# Designing a nanobody against a 4VR domain protein

The target is a bacterial 4-vinyl reductase 4VR domain-containing protein.

Target sequence: MVDVDILLIAFVDTIEGVKNLIGERGAGAVLRDAGRHSGPKLLESLIGKLPEEVDKDTALRRTVAILKELGFADEINYEDNRIVIKNDVFTEAVREDVNVQTPVVYFLAGLVEGFVQFMSNDKVVLKPVKAQKGYVELEVNP

Starting nanobody, numbered sequentially along the chain: QVQLQESGGGLVQPGGSLRLSCAASGTTFSILGLGWYRQAPGKERELVASILKSGLAFYAESVEGRFTISRDNVKNTLYLQMNSLKPEDTAMYYCRDQLTGSWGQGTQVTVSS

Folding the sequences together gives this model.
């Protein structure tokens, strides 16, 4: 069984390869799209598809609870139209400094967007407004 | 390959209760999510309740407040406590390992006078 840390490093280094091919903004766009598409598939494989859709706020609160349950970060909170993520596994695995342009931050944003769309059939936009290793803030529908 | 076996179904009067069980043989459940589905005659199979490893649970509106999903990770068993049963709950009930997509054979629940 491969170590989770090795898989995380391989994932983040793959993103570096994408960044080297198409630039930082291009890589960010690719990762956001990947998150948006991965989210519904992952969530269906985790909890299945319930018959009823919920409103966006309920979907965001459930998304936060599920990501916390899965161990993506030590703390994930949704308050005041922001999601604050502390000690997440992805930014912690980045070799370089992390900022709001770092592509893996957009994978996180896309994943949240995908989860919400799966549960509510609504679209939200998450904008990274602060990012560093182990700390990400996403603004909901800025 | 996991084999899933449901039990605990039967005939019960409206307002009654049943407890369904689902046991895995061969291997353990996946570590992620488990679910109970039901299929009434002429209808598609639908998710009734889902539960993650820690016990975080989600319910269809039609059963919320009446049904409780739970899991025993030591015994490798999934449960569905069904209270205040209604004729509309009549269906074949299936457990599912959400990650692998494995299904059991089902257990019939019939709610009738």
């Amino acid at each position: 069984m491969v170590d989770v840390d090795i898989l995380l490093i391989a994932f983040v280094d793959t993103i570096e390869g994408v960044k080297n091919l198409i630039g930082e903004r291009g890589a960010g766009a690719v990762l956001r799209d990947a998150g948006r598409h991965s989210g519904p598939k992952l969530l269906e494989s985790l909890i299945g598809k319930l018959p009823e859709e919920v409103d966006k706020d309920t979907a965001l609160r459930r998304t936060v609870a599920i990501l916390k349950e899965l161990g993506f970060a030590d703390e994930i909170n949704y308050e005041d139209n922001r999601i604050v993520i502390k000690n997440d596994v992805f930014t912690e695995a980045v070799r370089e400094d992390v900022n709001v342009q770092t592509p893996v931050v957009y994978f996180l944003a896309g994943l949240v967007e995908g989860f919400v769309q799966f549960m509510s059939n609504d679209k939200v936009v998450l904008k990274p407004v602060k990012a560093q290793k182990g700390y990400v803030e996403l603004e909901v529908n800025p | 390959q996991v084999q899933l076996q449901e039990s605990g179904g039967g005939l019960v009067q409206p307002g009654g209760s049943l407890r369904l069980s689902c046991a895995a043989s061969g291997t353990t459940f996946s570590i992620l999510g488990l679910g109970w589905y039901r299929q009434a005659p002429g209808k598609e199979r639908e998710l009734v309740a889902s539960i993650l490893k820690s016990g975080l649970a989600f319910y269809a509106e039609s059963v919320e407040g009446r049904f409780t999903i739970s899991r025993d990770n030591v015994k490798n068993t999934l449960y569905l406590q069904m209270n205040s049963l209604k004729p509309e709950d009549t269906a074949m009930y299936y457990c599912r390992d959400q990650l692998t997509g494995s299904w059991g054979q089902g257990t019939q629940v019939t709610v009738s006078s």

Every structure and binding effect described here is a computed prediction, and none has been measured.

## CDR2 and target I47

What happens when the starting design, our first incumbent, takes S50I/Y59F? The modelled interface deteriorates sharply, and no reliable pose emerges. Binder S50, in CDR2, lies against target I47 and hydrogen-bonds to its backbone, while binder Y59 only grazes target L50. Isoleucine is bulkier and cannot make that side-chain bond, which makes position 50 the likelier cause, though the paired changes cannot be separated.

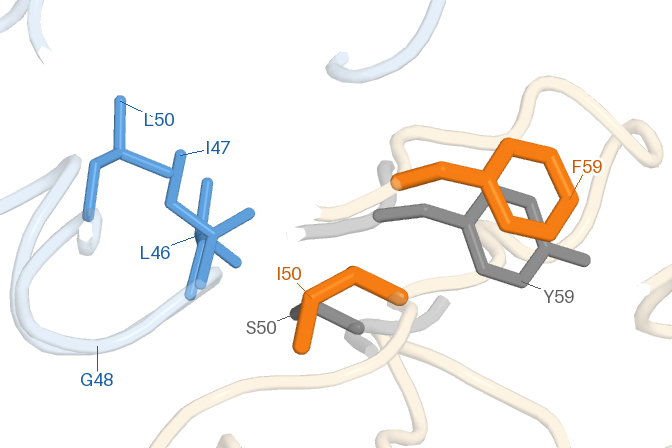
S50I/Y59F beside target L46, I47, G48 and L50, with old side chains in gray, new ones in orange and target residues in blue. The close-ups each come from a single predicted structure, whose polar contacts are dashed; the discussion ignores those that don't recur across predictions.

How does F58S/L99A fare? It is predicted to diminish binding greatly, leaving the nanobody without a settled position. Binder F58 rests on target I47, R62 and I66, a surface that serine is probably too small and polar to cover. Binder L99, in CDR3, bonds backbone to backbone with target S45, which alanine could in principle still do.

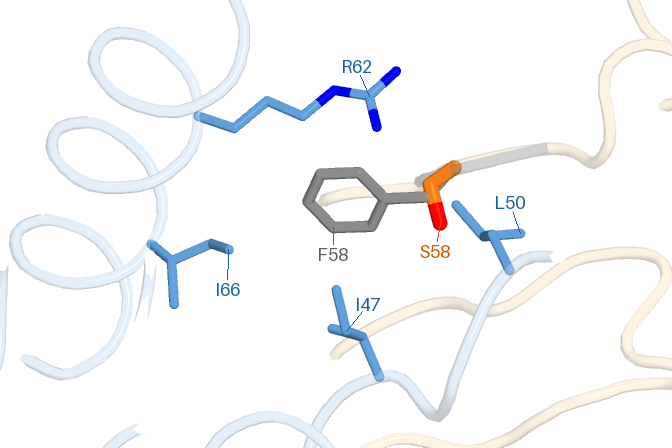
F58S laid onto the earlier design's pose, with target I47, L50, R62 and I66.

What about a pair of arginines, F58R/Y59R? Again the modelled interface deteriorates severely, with no dependable pose. Arginine at binder position 58 would bring positive charge to the target's isoleucines and to its likewise positive R62. That seems costlier than disturbing the faint contact of binder Y59.

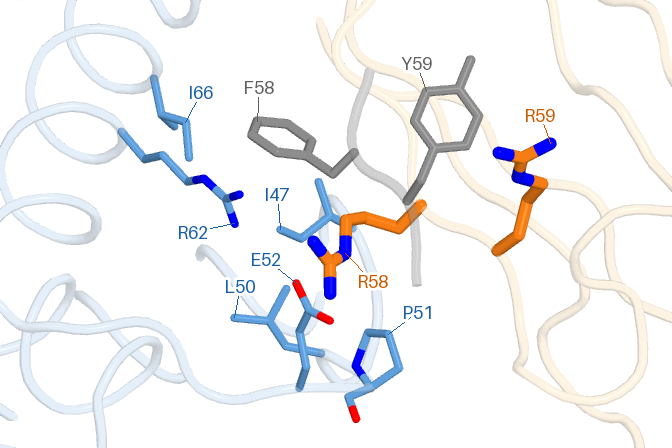
F58R/Y59R near target I47, L50, P51, E52, R62 and I66.

## CDR2 and target E69

Where does S50T/S54D lead? Predicted binding falls steeply, and the complex cannot be placed with confidence. Binder S54 hydrogen-bonds to target E69 through both backbone and side chain, so aspartate would set acid beside acid. Threonine keeps the hydroxyl at binder position 50 but adds a methyl group next to target I47. Repulsion, crowding or both could be responsible.

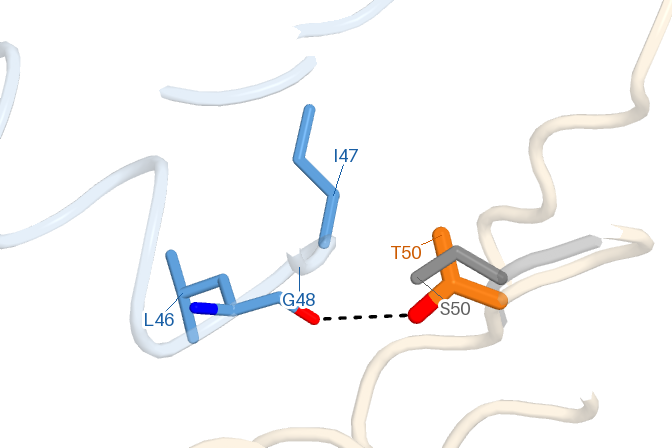
S50T beside target L46, I47 and G48.

And S54N/F58K? This design is also predicted to diminish binding greatly and yields no trustworthy pose. Asparagine is neutral and could still bond to target E69. Lysine, however, replaces the binder's flat ring with a flexible, charged chain near target I47, R62 and I66, plausibly the larger disturbance.

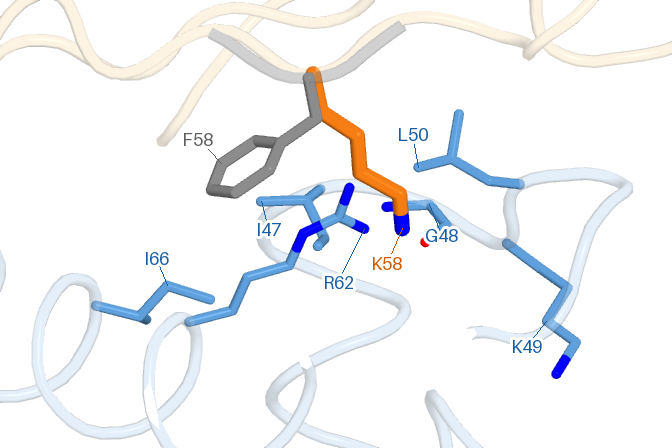
F58K laid onto the earlier design's pose, with target I47, L50, R62 and I66 among the residues drawn.

What does S54K/G101E do? The modelled interface improves, and this design becomes the incumbent. Binder K54 gives up the serine's side-chain bond but keeps the backbone bond to target E69 and lies along that residue. Binder G55 adds its own backbone bond to E69, and binder L56 now leans on it too. A positive side chain should suit this acidic edge, although no salt bridge is seen. Binder position 101 has no lasting target contact before or after, but an indirect contribution remains possible.

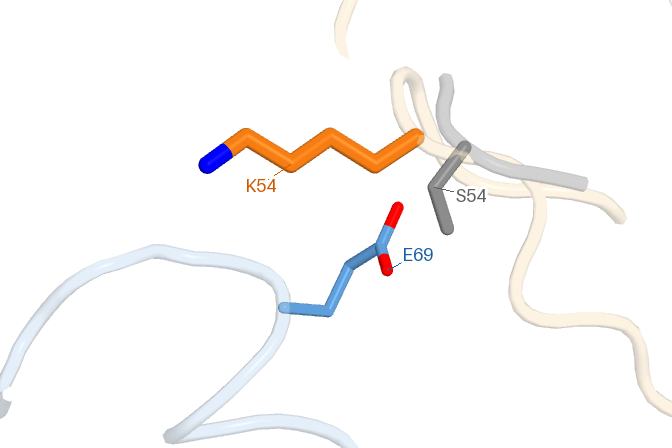
S54K next to target E69.

## Side chains of CDR2 and CDR3

With K54 and E101 carried forward, what comes of F58W/L99M? The changes are predicted to diminish binding. Binder W58 reaches the same target residues as phenylalanine, I47, R62 and I66, and binder M99 settles against target S45, which the incumbent's leucine only brushes. These contacts do not explain the loss, though the larger ring may fit less neatly.

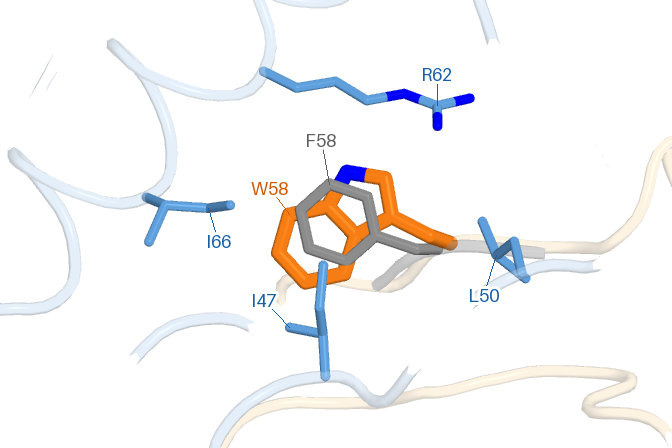
F58W against target I47, L50, R62 and I66.

How does the complex respond to L52R/L99I? Its modelled interface deteriorates drastically, and the pose becomes uncertain. Binder L52 nestles against target L46, I47 and E69. Arginine might complement the glutamate, but it would also bring charge among hydrophobic side chains. Isoleucine at binder position 99 is a milder change at a faint contact with target S45, so suspicion falls mainly on position 52.

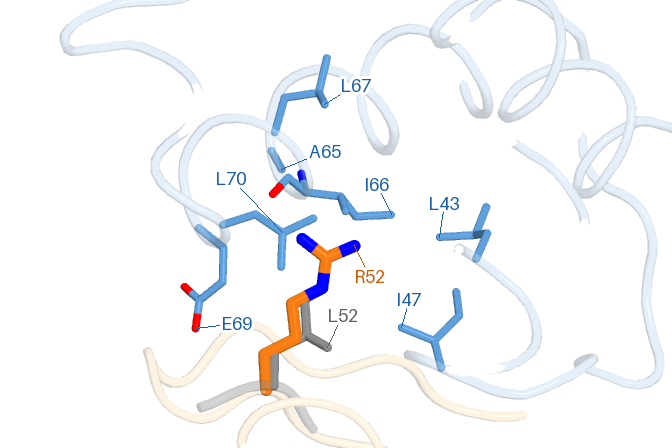
L52R laid onto the earlier design's pose, with target I47, I66, E69 and their neighbors.

Suppose one hydroxyl is removed and another added, in S50A/F58Y? A large drop in binding is predicted. Binder A50 still touches target I47 but loses the hydrogen bond to its backbone. Binder Y58 keeps the ring's contacts with target I47, R62 and I66, and binder L52 even gains one with I66. The missing bond is the visible loss, though burying tyrosine's hydroxyl may also carry a cost.

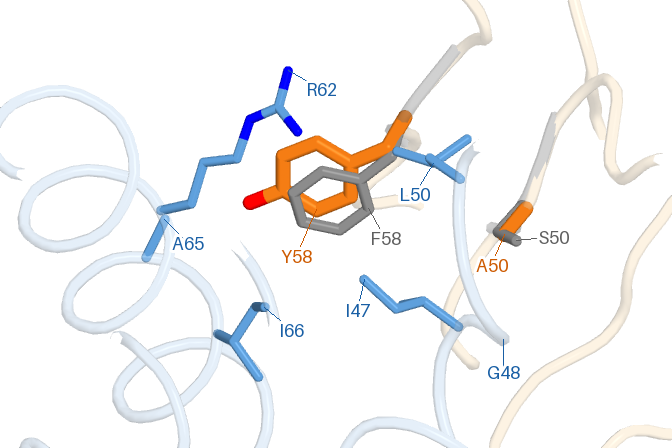
S50A/F58Y among target I47, G48, L50, R62, A65 and I66.

## The loops around target L46 and I66

What is the effect of L32I/L99V? The pair is predicted to boost binding, giving a new incumbent. Binder I32, in CDR1, meets target L46 just as leucine does. Binder V99 restores the backbone bond to target S45 seen in the starting design, and binder Q98 gains side-chain contact with target I47. Valine may help hold CDR3 in a suitable shape, but neither change can claim the gain alone.

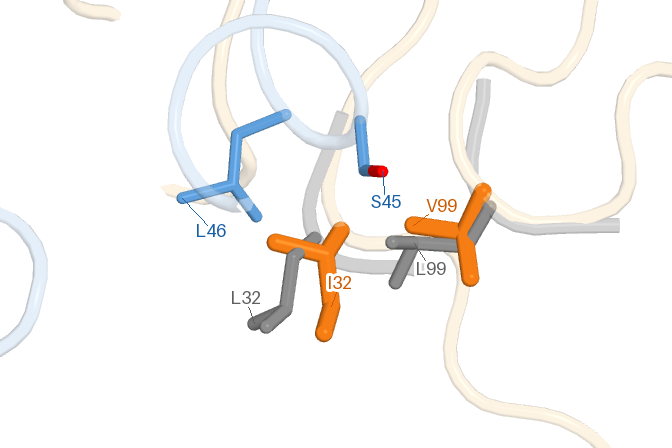
L32I/L99V beside target S45 and L46.

Building on I32 and V99, how does I32F/L56K do? The modelled interface deteriorates badly, with no convincing pose. Phenylalanine puts a bulky ring where binder I32 meets target L46. Binder L56 covers target A65, I66 and E69, and lysine there may sacrifice hydrophobic contact for an uncertain attraction to the glutamate.

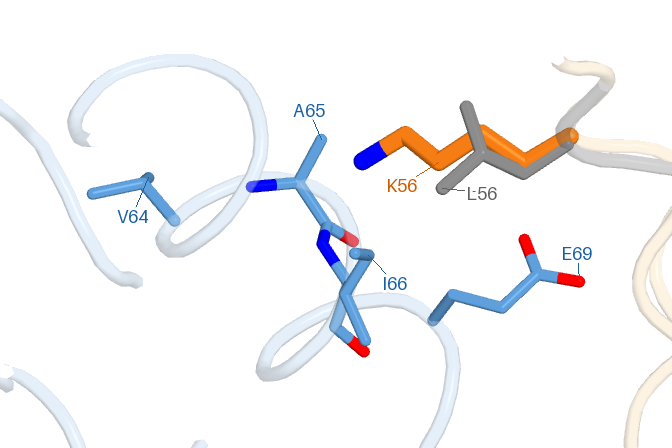
L56K laid onto the earlier design's pose, with target V64, A65, I66 and E69.

What if two hydrophobic residues turn polar, in L52D/V99T? This is predicted to diminish binding severely, and no firm arrangement is found. In the incumbent, binder L52 touches target L46, I47, I66 and E69, so aspartate would bury a charge near another acid. Together with the arginine result, this suggests that position 52 wants a nonpolar side chain. Threonine at binder position 99 resembles valine in shape, and its effect on the bond to target S45 is unknown.

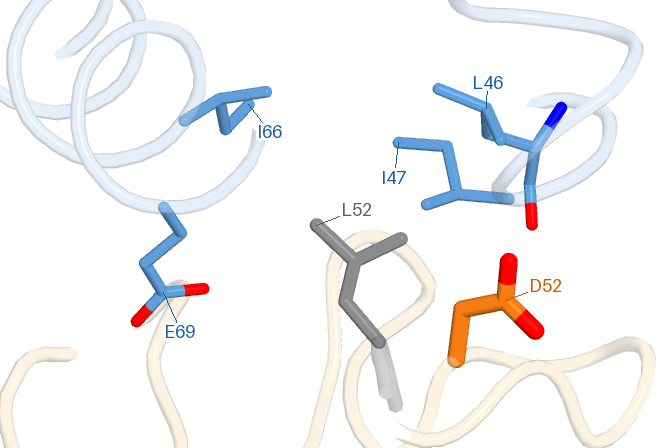
L52D among target L46, I47, I66 and E69.

How about S50V/K53R? The modelled interface deteriorates greatly. Binder V50 touches target I47 and L50 but lacks the serine's hydrogen bond, while binder R53 only skims target E69 and L70. Binder L56, F58 and Q98 gain contacts with target E69, P51 and L46, respectively. Yet binder framework residue L47 loses target G48 and K49, and binder L52 loses target L46, suggesting that valine shifts how the nanobody sits.

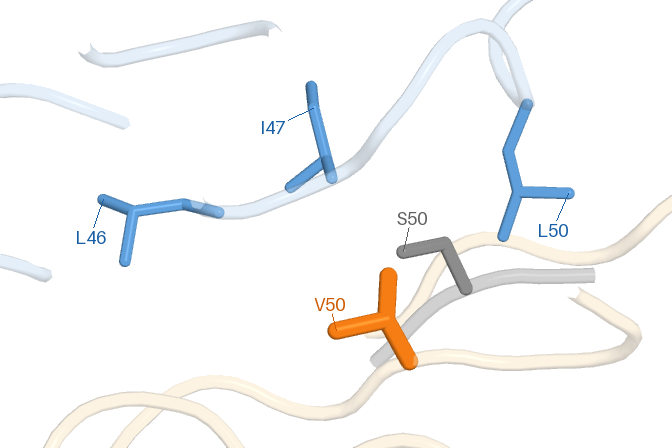
S50V beside target L46, I47 and L50.

What follows from trading one aromatic ring for another elsewhere, in I32Y/F58L? Predicted binding diminishes. Binder Y32 still meets target L46, but binder L58 reaches only target I47 and R62, letting go of I66. The backbone bond between binder V99 and target S45 disappears as well. Leucine probably covers too little of its patch, and tyrosine may nudge CDR3.

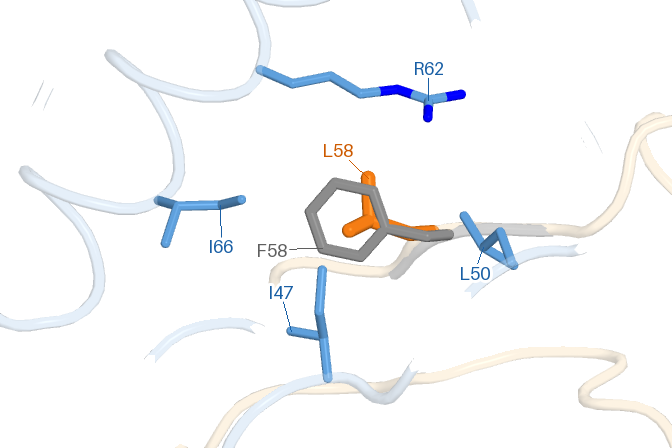
F58L with target I47, L50, R62 and I66.

And what of L56F/F58Y? A steep deterioration is modelled, with no reliable pose. Binder L56 and F58 both lie on target I66, so enlarging them together may crowd that helix. Tyrosine at position 58 has now appeared in two much weaker designs, though never as the only change.

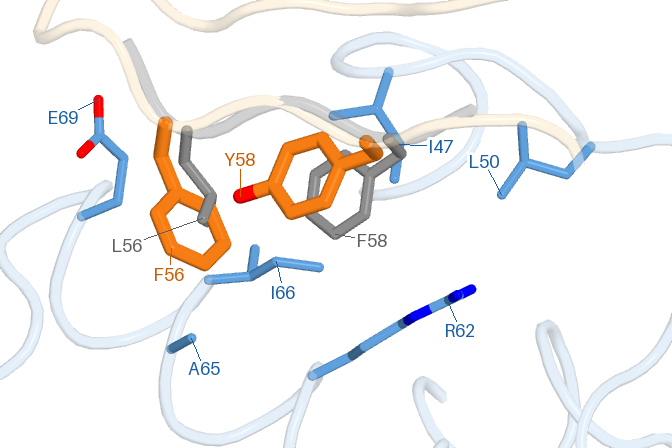
L56F/F58Y near target I47, L50, R62, A65, I66 and E69.

What does I31L/Q98N bring? The modelled interface improves, and this design replaces the incumbent. Binder Q98 lies against target L46 and I47 and bonds to the backbone of I47. The shorter N98 gives up those contacts and bonds to the backbone of L46 instead, perhaps with better geometry. Binder position 31 makes no persistent target contact in either form, so the contacts leave the gain partly unexplained.

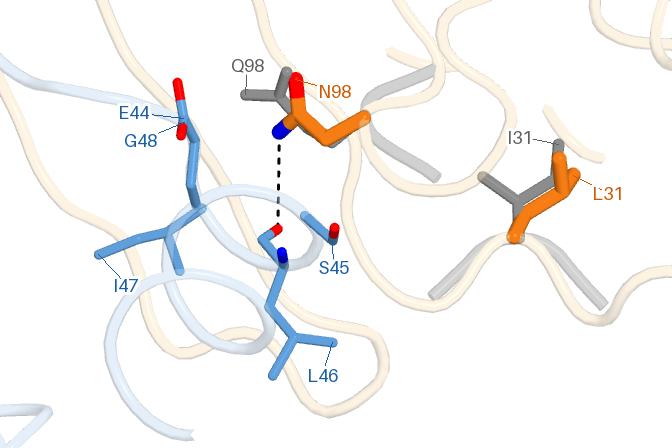
I31L/Q98N with target E44, S45, L46, I47 and G48.

## What this target wants

The best design carries I31L/L32I/S54K/Q98N/L99V/G101E and is predicted to bind far better than the start, with a confidently modelled interface.

Final sequence: QVQLQESGGGLVQPGGSLRLSCAASGTTFSLIGLGWYRQAPGKERELVASILKKGLAFYAESVEGRFTISRDNVKNTLYLQMNSLKPEDTAMYYCRDNVTESWGQGTQVTVSS

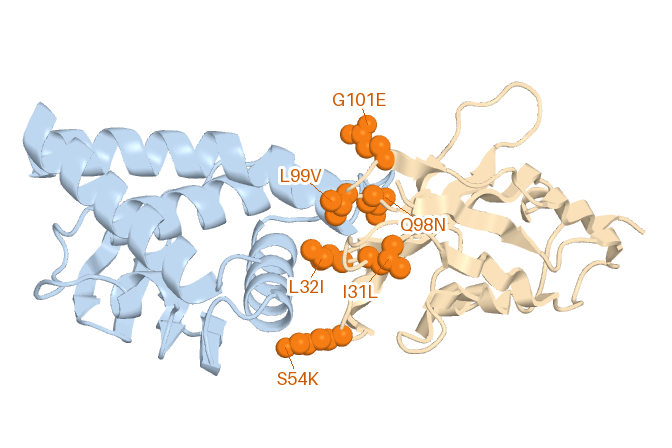
The whole final complex, with the target in pale blue, the binder in pale orange and side chains that differ from the start as orange spheres.

Because the changes come in pairs, each positional preference is an inference. The predictions favor a hydrophobic center in CDR2, with binder L52, L56 and F58 covering target L46, I47, A65 and I66, and binder I32 supporting them at L46. They also favor serine at binder position 50, small and bonded to the backbone of target I47. Every design that replaces S50 or F58 is predicted to be weaker, even with a close chemical relative.

At the rim, the predictions favor binder K54 beside target E69, with backbone bonds from K54 and G55, and the compact CDR3 residues N98 and V99 bonding to the backbone of target L46 and S45. Binder framework residues L47, A60 and E61 line the target loop from G48 to E52, and changes to them remain untested.

The predictions argue against charge at binder positions 52, 56 and 58, an acid at 54, and aromatic rings at 32 or 56. They favor preserving the fit of the center while adjusting the residues around its edge.